The binder covers a surface built from the strands and adjoining loops of a WGR domain-containing protein from Cyanophyceae, where aromatic and aliphatic side chains lie among charged ones. The binder is a nanobody, numbered sequentially along its chain. All structures and binding effects here are computed predictions rather than measurements.

Target: MGRIAYQFKLWKSAEWRRGERVYWCEVKQDLFGSWVVLRHWRGVKSGKWGMKETVCESYADAETLFEVVAKRREKRNYVRVEG

Starting nanobody: QVQLVESGGGSVQAGGSLRLSCAASGQTLSKFEVGWFRQAPGKEREGVAALNPGFGITYYADSVKGRFTVSLDNAKNTVYLQMNSLKPEDTALYYCAALPSPRYGRTVDEPGLYWGQGTQVTVSA

In silico complex, binder last:
Amino acid sequence: MGRIAYQFKLWKSAEWRRGERVYWCEVKQDLFGSWVVLRHWRGVKSGKWGMKETVCESYADAETLFEVVAKRREKRNYVRVEG
Amino acid sequence: QVQLVESGGGSVQAGGSLRLSCAASGQTLSKFEVGWFRQAPGKEREGVAALNPGFGITYYADSVKGRFTVSLDNAKNTVYLQMNSLKPEDTALYYCAALPSPRYGRTVDEPGLYWGQGTQVTVSA
């Protein structure tokens, strides 16, 4: 199956909410095996949304970014509802 | 469990078009990153195109950008690869793949990619 090694047990995600705002973050490998941090946010009432993909050099870098995202959500009064 | 079945492969002259289909059963593909790999004889399998429906993100290998388009039909639970301006170097066995997503409650004990059986594309000069 080629040389892509998927370490599924390291993949994770979390979801945060503040009122009608939803924020989601995932650490995974893309189909090509690169570690990525996927972020998605939405204001349910406004309908505005955004997303960002960050390609990371390693799992350690992706995990670090995930923790930065998580701490920032907490500082902004989001409540972690999944993950 | 998700089962994937590819179709639409065939022989075509350079410059031609083909549309590959990958029908899924067992689970909805909207919960997966889905896409296409290909493998030419004597080469490593390579990623061609992928779609992450939850994010609306598409990826393409540089060699196919502008020529290939990946899309998902949720009603038919089918992912497509539209291949235009085909070149002899596109000749390969094309595989559909679905990559699980932890966002939708998938756990680390779902260990692999789900693969189809492959469909052959042959592009003659």

Each round makes replacements in the parent, the best design so far. The first parent has no reliably predicted position on the target.

## Round 1

The F55D, P111A variant is predicted to bind more weakly than the parent. It puts a charge in place of a CDR2 aromatic ring and removes a CDR3 proline. Neither design docks convincingly, so contacts cannot explain the difference.

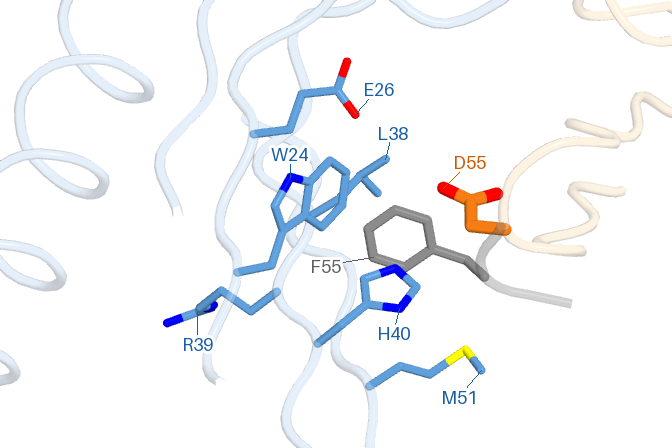
F55D near target Trp24, Leu38 and Met51, with the old side chain gray, the new one orange and target residues blue. In every panel, a dashed line is a polar contact in that particular model; the text follows the consensus of the predictions, so the two can differ.

## Round 2

With A50T and F55L in CDR2 and S101T and V108A in CDR3, the modelled interaction weakens. The placement remains uncertain, leaving no contacts to interpret, and the starting design stays the parent.

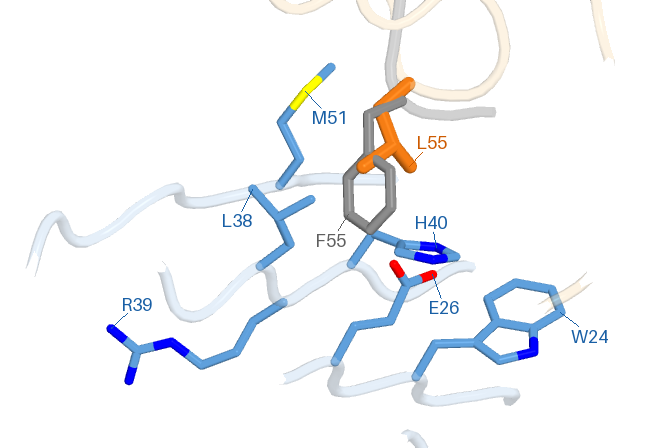
F55L with target Trp24, Leu38 and Met51.

## Round 3

R103Y with G112K, both in CDR3, seems to help predicted binding greatly. The nanobody now settles into a definite position. Its Tyr103 grazes target Trp24, Glu26 and His40, while its Lys112 makes no lasting contact. These light touches hardly explain so large a gain, and neither replacement is isolated. Both carry forward.

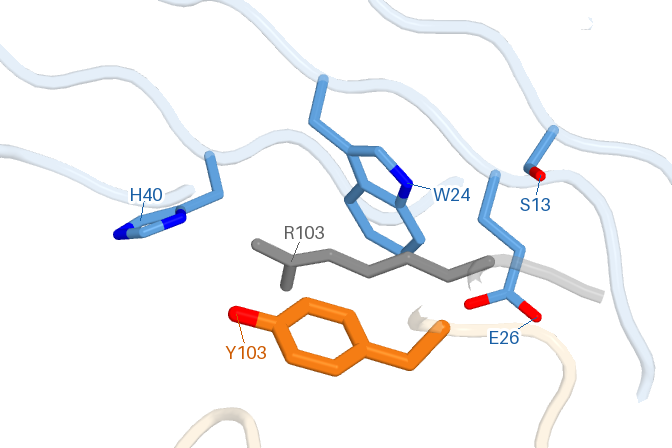
R103Y with target Trp24, Glu26 and His40.

## Round 4

For L99F with Y103S, the forecast is much worse binding. The parent's Leu99, in CDR3, nestles against target Tyr6, Phe8, Trp11 and Leu31, and the variant no longer docks reliably. Phenylalanine may fit this hydrophobic patch poorly, though the loss of the binder's Tyr103 ring could contribute.

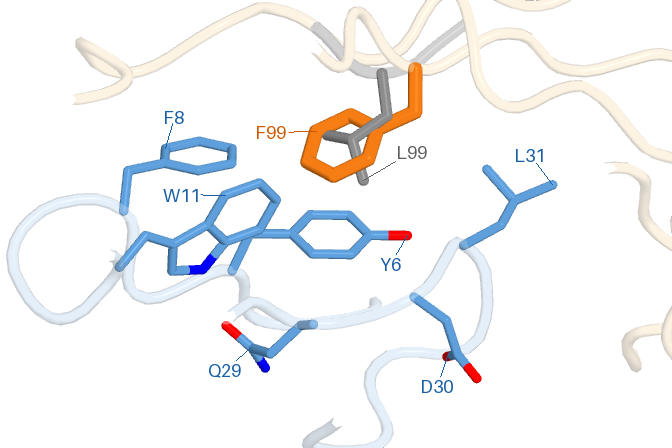
L99F with target Tyr6, Phe8, Trp11 and Leu31.

## Round 5

The CDR2 pair F55M and Y59F shows sharply reduced predicted binding. The parent's Phe55 lies against target Trp24, Leu38, Arg39 and Met51. Its Tyr59 rests on target Asp30 and Phe32 and hydrogen-bonds to the Leu31 backbone. Losing either the first ring or the tyrosine hydroxyl could explain why the variant finds no dependable position.

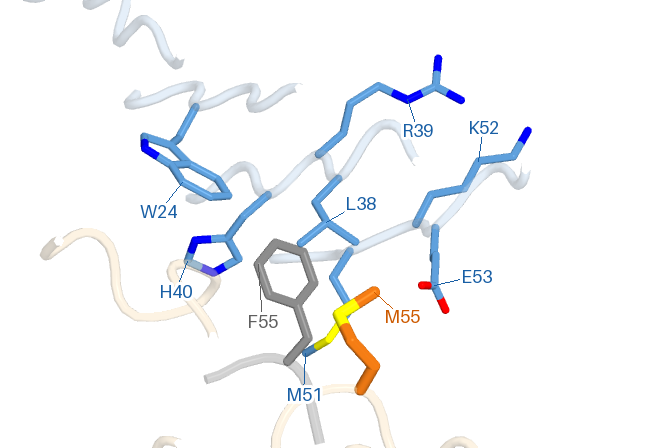
F55M with target Trp24, Leu38, Arg39 and Met51.

## Round 6

Combining S101K, Y104M, V108F and P111V in CDR3 gives far weaker predicted binding. The parent's Pro111 sits against target Phe8 and its Ser101 brushes target Lys28, while the other two make no persistent contact. Placement becomes uncertain. A new lysine beside target Lys28 might be repelled, but no single cause can be separated.

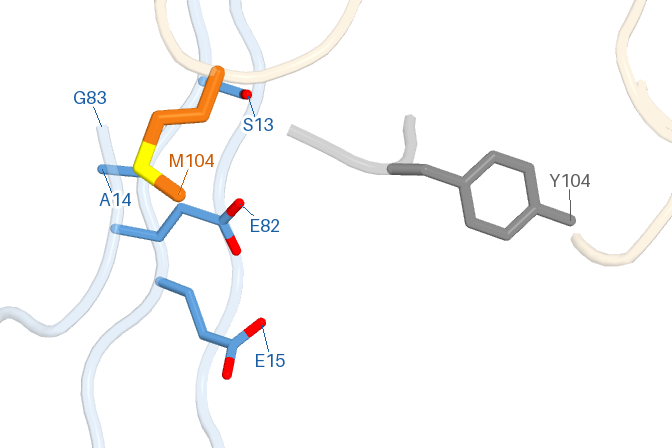
Y104M, overlaid on the parent's pose, with target Ser13, Glu15 and Glu82.

## Round 7

A97P with L99V greatly weakens the modelled interaction. The parent's Ala97 just reaches target Leu31, next to the patch its Leu99 fills, and the variant lacks a settled position. Valine may be too short for that patch, or proline may distort the base of CDR3.

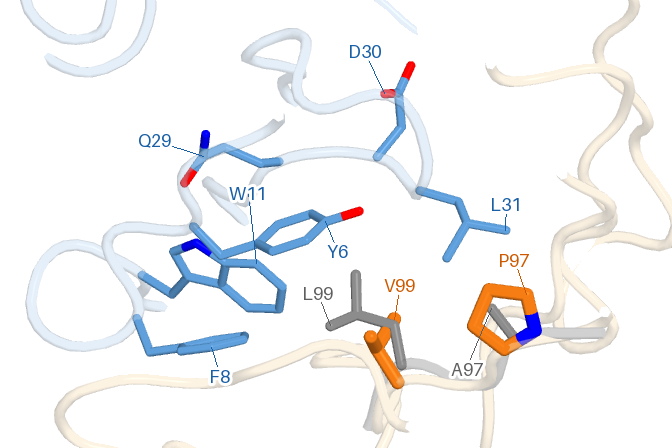
L99V and A97P, overlaid on the parent's pose, with target Phe8, Trp11 and Leu31.

## Round 8

Y103E with V108N seems not to matter for predicted binding. The binder's Glu103 gives up the tyrosine's light contacts, and its position 108 stays clear of the target before and after. This suggests that the ring at 103 is dispensable here. The parent is kept.

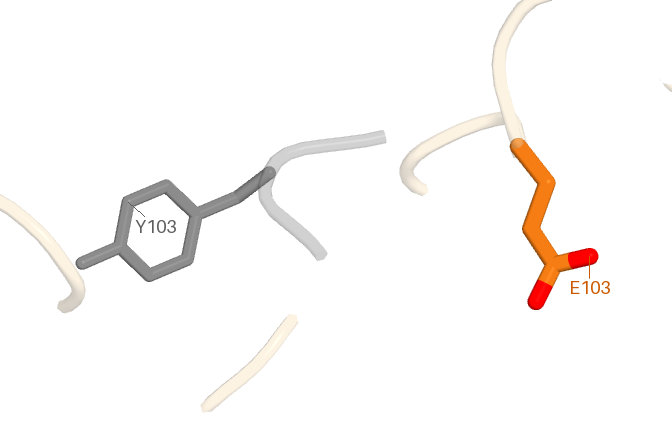
Y103E, with the parent overlaid on the new pose and no target residue close enough to draw.

## Round 9

The likely result of F55W with Y103W is much worse binding. The binder's Trp55 keeps target Trp24 and adds His40, but loses Leu38, Arg39 and Met51; its Trp103 only grazes target Glu26. Binder Ile57 meets target Met51, and binder Tyr59 trades target Phe32 and the Leu31 hydrogen bond for Glu53. The larger rings may push CDR2 out of place.

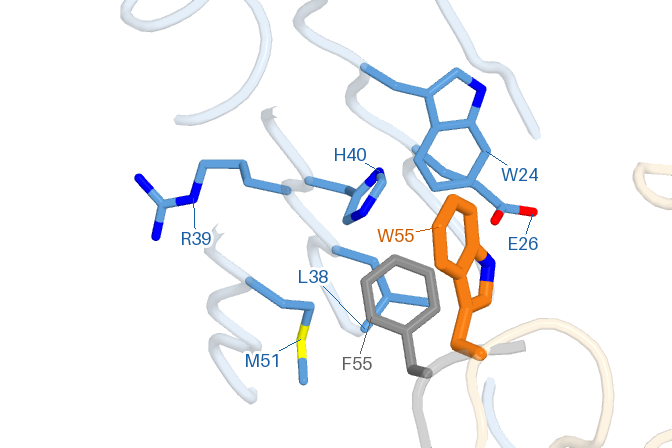
F55W with target Trp24, Leu38, His40 and Met51.

## Round 10

The A50I, Y103W variant shows greatly reduced predicted binding. The parent's small Ala50, in CDR2, fits against target Leu31 and Phe32, and the variant cannot be placed reliably. Isoleucine may crowd that spot, although Y103W is common to this loss and the previous one.

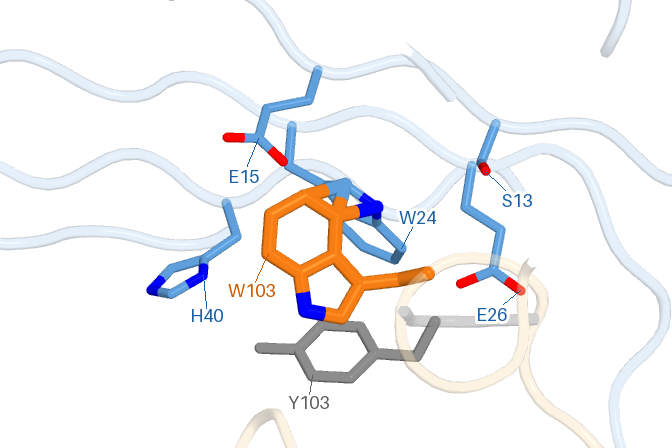
Y103W with target Trp24, Glu26 and His40.

## Round 11

With G105V and L113V in CDR3, predicted binding is stronger than the parent's. Binder Val113 keeps the leucine's contact with target Tyr6, while binder Val105 drops the glycine's faint contacts with target Trp24 and Glu82. Binder Phe37 loses target Phe32, and binder Phe55 loses target Arg39. The contacts do not explain the gain. This variant becomes the parent.

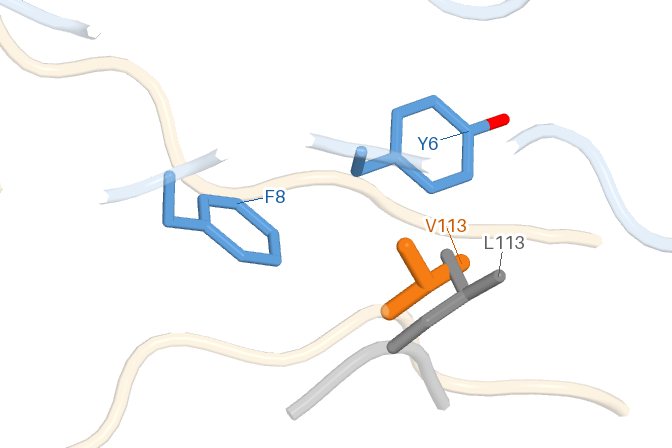
L113V with target Tyr6 and Phe8.

## Round 12

G35D with P111G weakens the computed interaction severely. The parent's Gly35, in CDR1, skims target Leu31, and its Pro111 leans on target Phe8; the variant has no trustworthy placement. Aspartate would bring a charge beside a hydrophobic residue, while glycine leaves no side chain to cover the ring. Either could be costly.

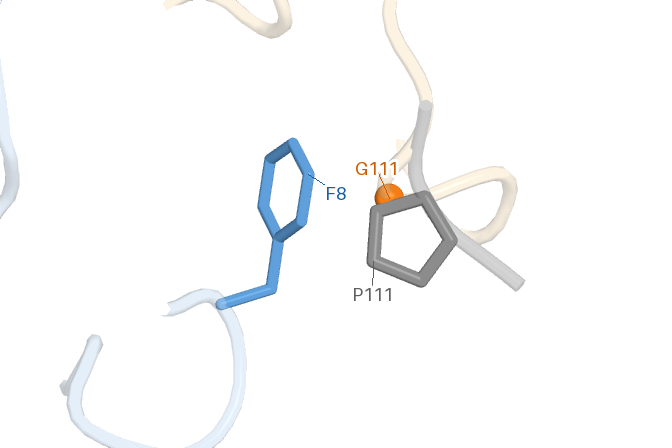
P111G, overlaid on the parent's pose, with target Phe8.

## Round 13

P102L with Y104F, in CDR3, seems to hurt predicted binding. Binder Leu102 keeps the proline's contacts with target Trp11 and Glu26 but swaps Lys28 for Lys12. Binder position 104 stays unengaged, and binder Phe37 regains target Phe32. As in round 9, binder Tyr59 moves from target Phe32 and the Leu31 backbone to Glu53, which may account for the loss.

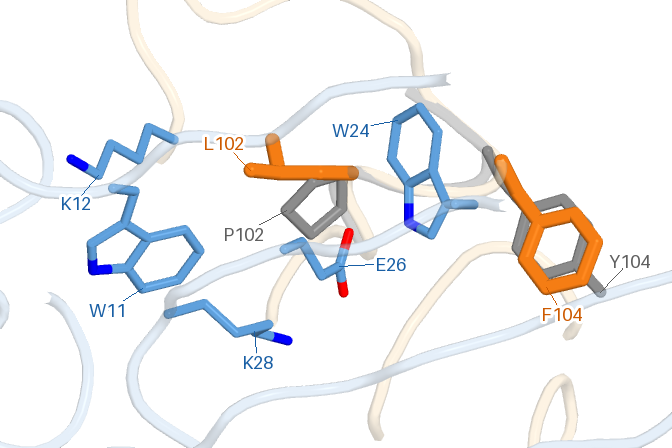
P102L and Y104F with target Trp11, Lys12, Glu26 and Lys28.

## Round 14

For F32Y, N52D, R106K and P111L together, expect much worse binding. The parent's Arg106, in CDR3, forms salt bridges with target Glu15 and Glu82 and lies against Trp24. Lysine keeps the charge but none of these contacts, a plausible cause. Binder Leu111 adds target Trp11 to Phe8, binder Asp52 loses a slight contact with target Lys28, and binder position 32 remains unengaged.

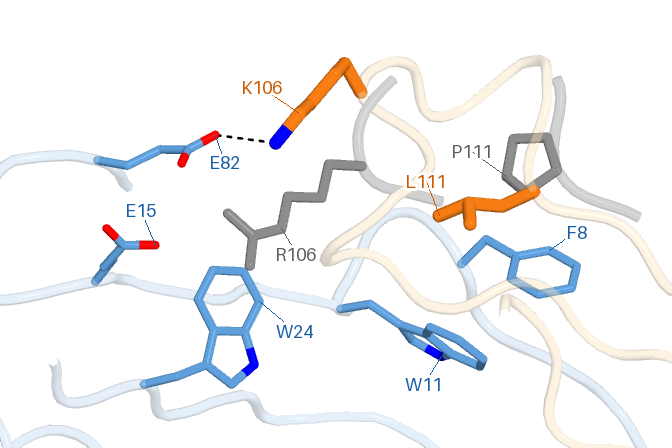
R106K and P111L with target Phe8, Trp11, Glu15, Trp24 and Glu82.

## Round 15

The E33K, A97T variant shows far lower predicted binding. The parent's Glu33, in CDR1, pairs with target Lys28, touches Asp30 and Leu31, and hydrogen-bonds to the Leu31 backbone. Reversing its charge probably turns attraction into repulsion, though threonine at binder position 97 might also crowd target Leu31. No reliable placement survives.

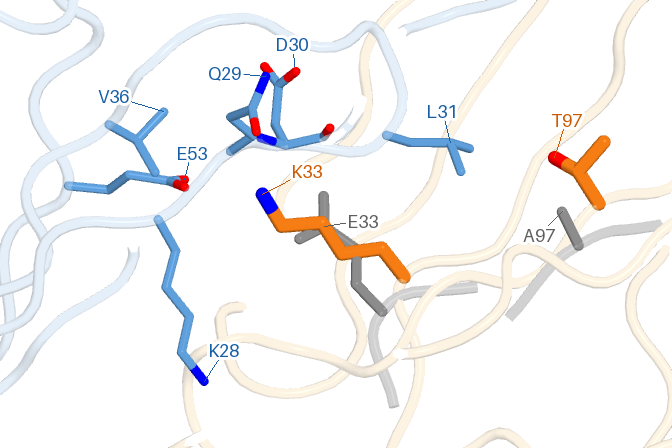
E33K and A97T with target Lys28, Asp30 and Leu31.

## Round 16

Predicted binding with G54L, P102L, E110D and P111L is stronger than the parent's. Binder Leu111 covers target Trp11 as well as Phe8, and binder Val108 also reaches target Trp11. Binder Leu102 exchanges target Trp11 and Lys28 for Lys12 and Ser13, keeping Glu26. Binder Leu54 newly brushes target Met51, while position 110 stays unengaged. Binder Glu33 loses its backbone hydrogen bond, and binder Leu99 loses target Tyr6.

Wider hydrophobic coverage may explain the gain. However, P102L and P111L each appeared earlier in weaker variants, so no one replacement earns the credit. All four carry forward.

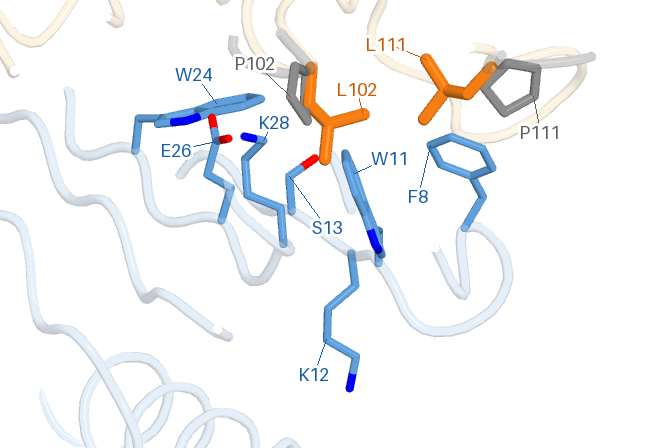
P102L and P111L with target Phe8, Trp11, Lys12, Ser13 and Glu26.

## Round 17

Y104F with T107N leaves the modelled interaction about the same. Neither CDR3 position holds a contact with the target before or after, which fits their tolerance of change. The parent is kept.

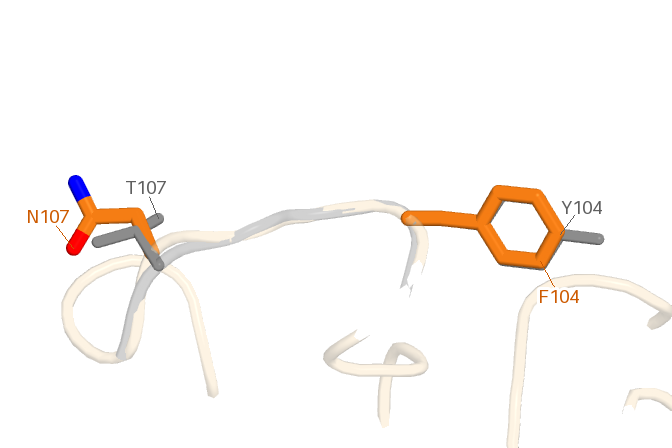
Y104F and T107N, with no target residue close enough to draw.

## The overall best design

The round 16 design carries G54L, P102L, R103Y, G105V, E110D, P111L, G112K and L113V. It is predicted to bind far better than the start, with a well-defined modelled interface.

Final nanobody: QVQLVESGGGSVQAGGSLRLSCAASGQTLSKFEVGWFRQAPGKEREGVAALNPLFGITYYADSVKGRFTVSLDNAKNTVYLQMNSLKPEDTALYYCAALPSLYYVRTVDDLKVYWGQGTQVTVSA

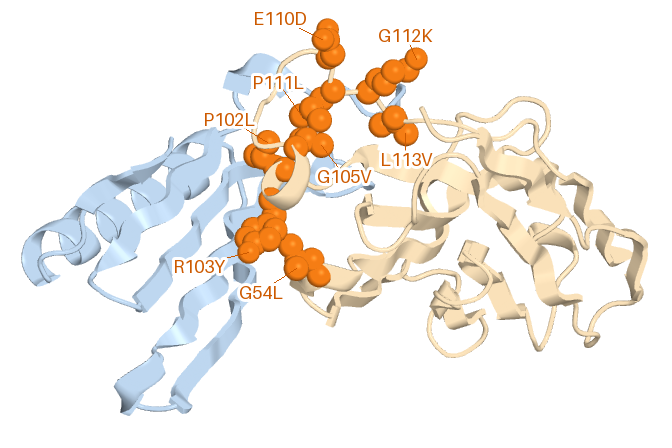
The final complex, with the target pale blue, the binder pale orange and side chains that differ from the start as orange spheres.

## What this target wants

The predictions favor aliphatic side chains over target Tyr6, Phe8 and Trp11, supplied by binder Leu99, Val108, Leu111 and Val113. Target Leu31 is surrounded by binder Glu33, framework Phe37, small Ala50, Leu99 and Tyr59, which hydrogen-bonds to its backbone. Binder Phe55 supplies a medium-sized ring against target Glu26, Leu38 and Met51.

They also favor specific charge partners: glutamate at binder position 33 for target Lys28, and arginine at 106 for target Glu15 and Glu82, alongside Trp24. Binder positions 104 and 107 look permissive, and 103 accepts tyrosine or glutamate.

The changes to avoid, each inferred from combined replacements, are reversing the charge at binder position 33, substituting lysine at 106, altering Phe55, Tyr59 or Leu99, placing tryptophan at 103, and enlarging the small residues at 35, 50 and 97 beside target Leu31.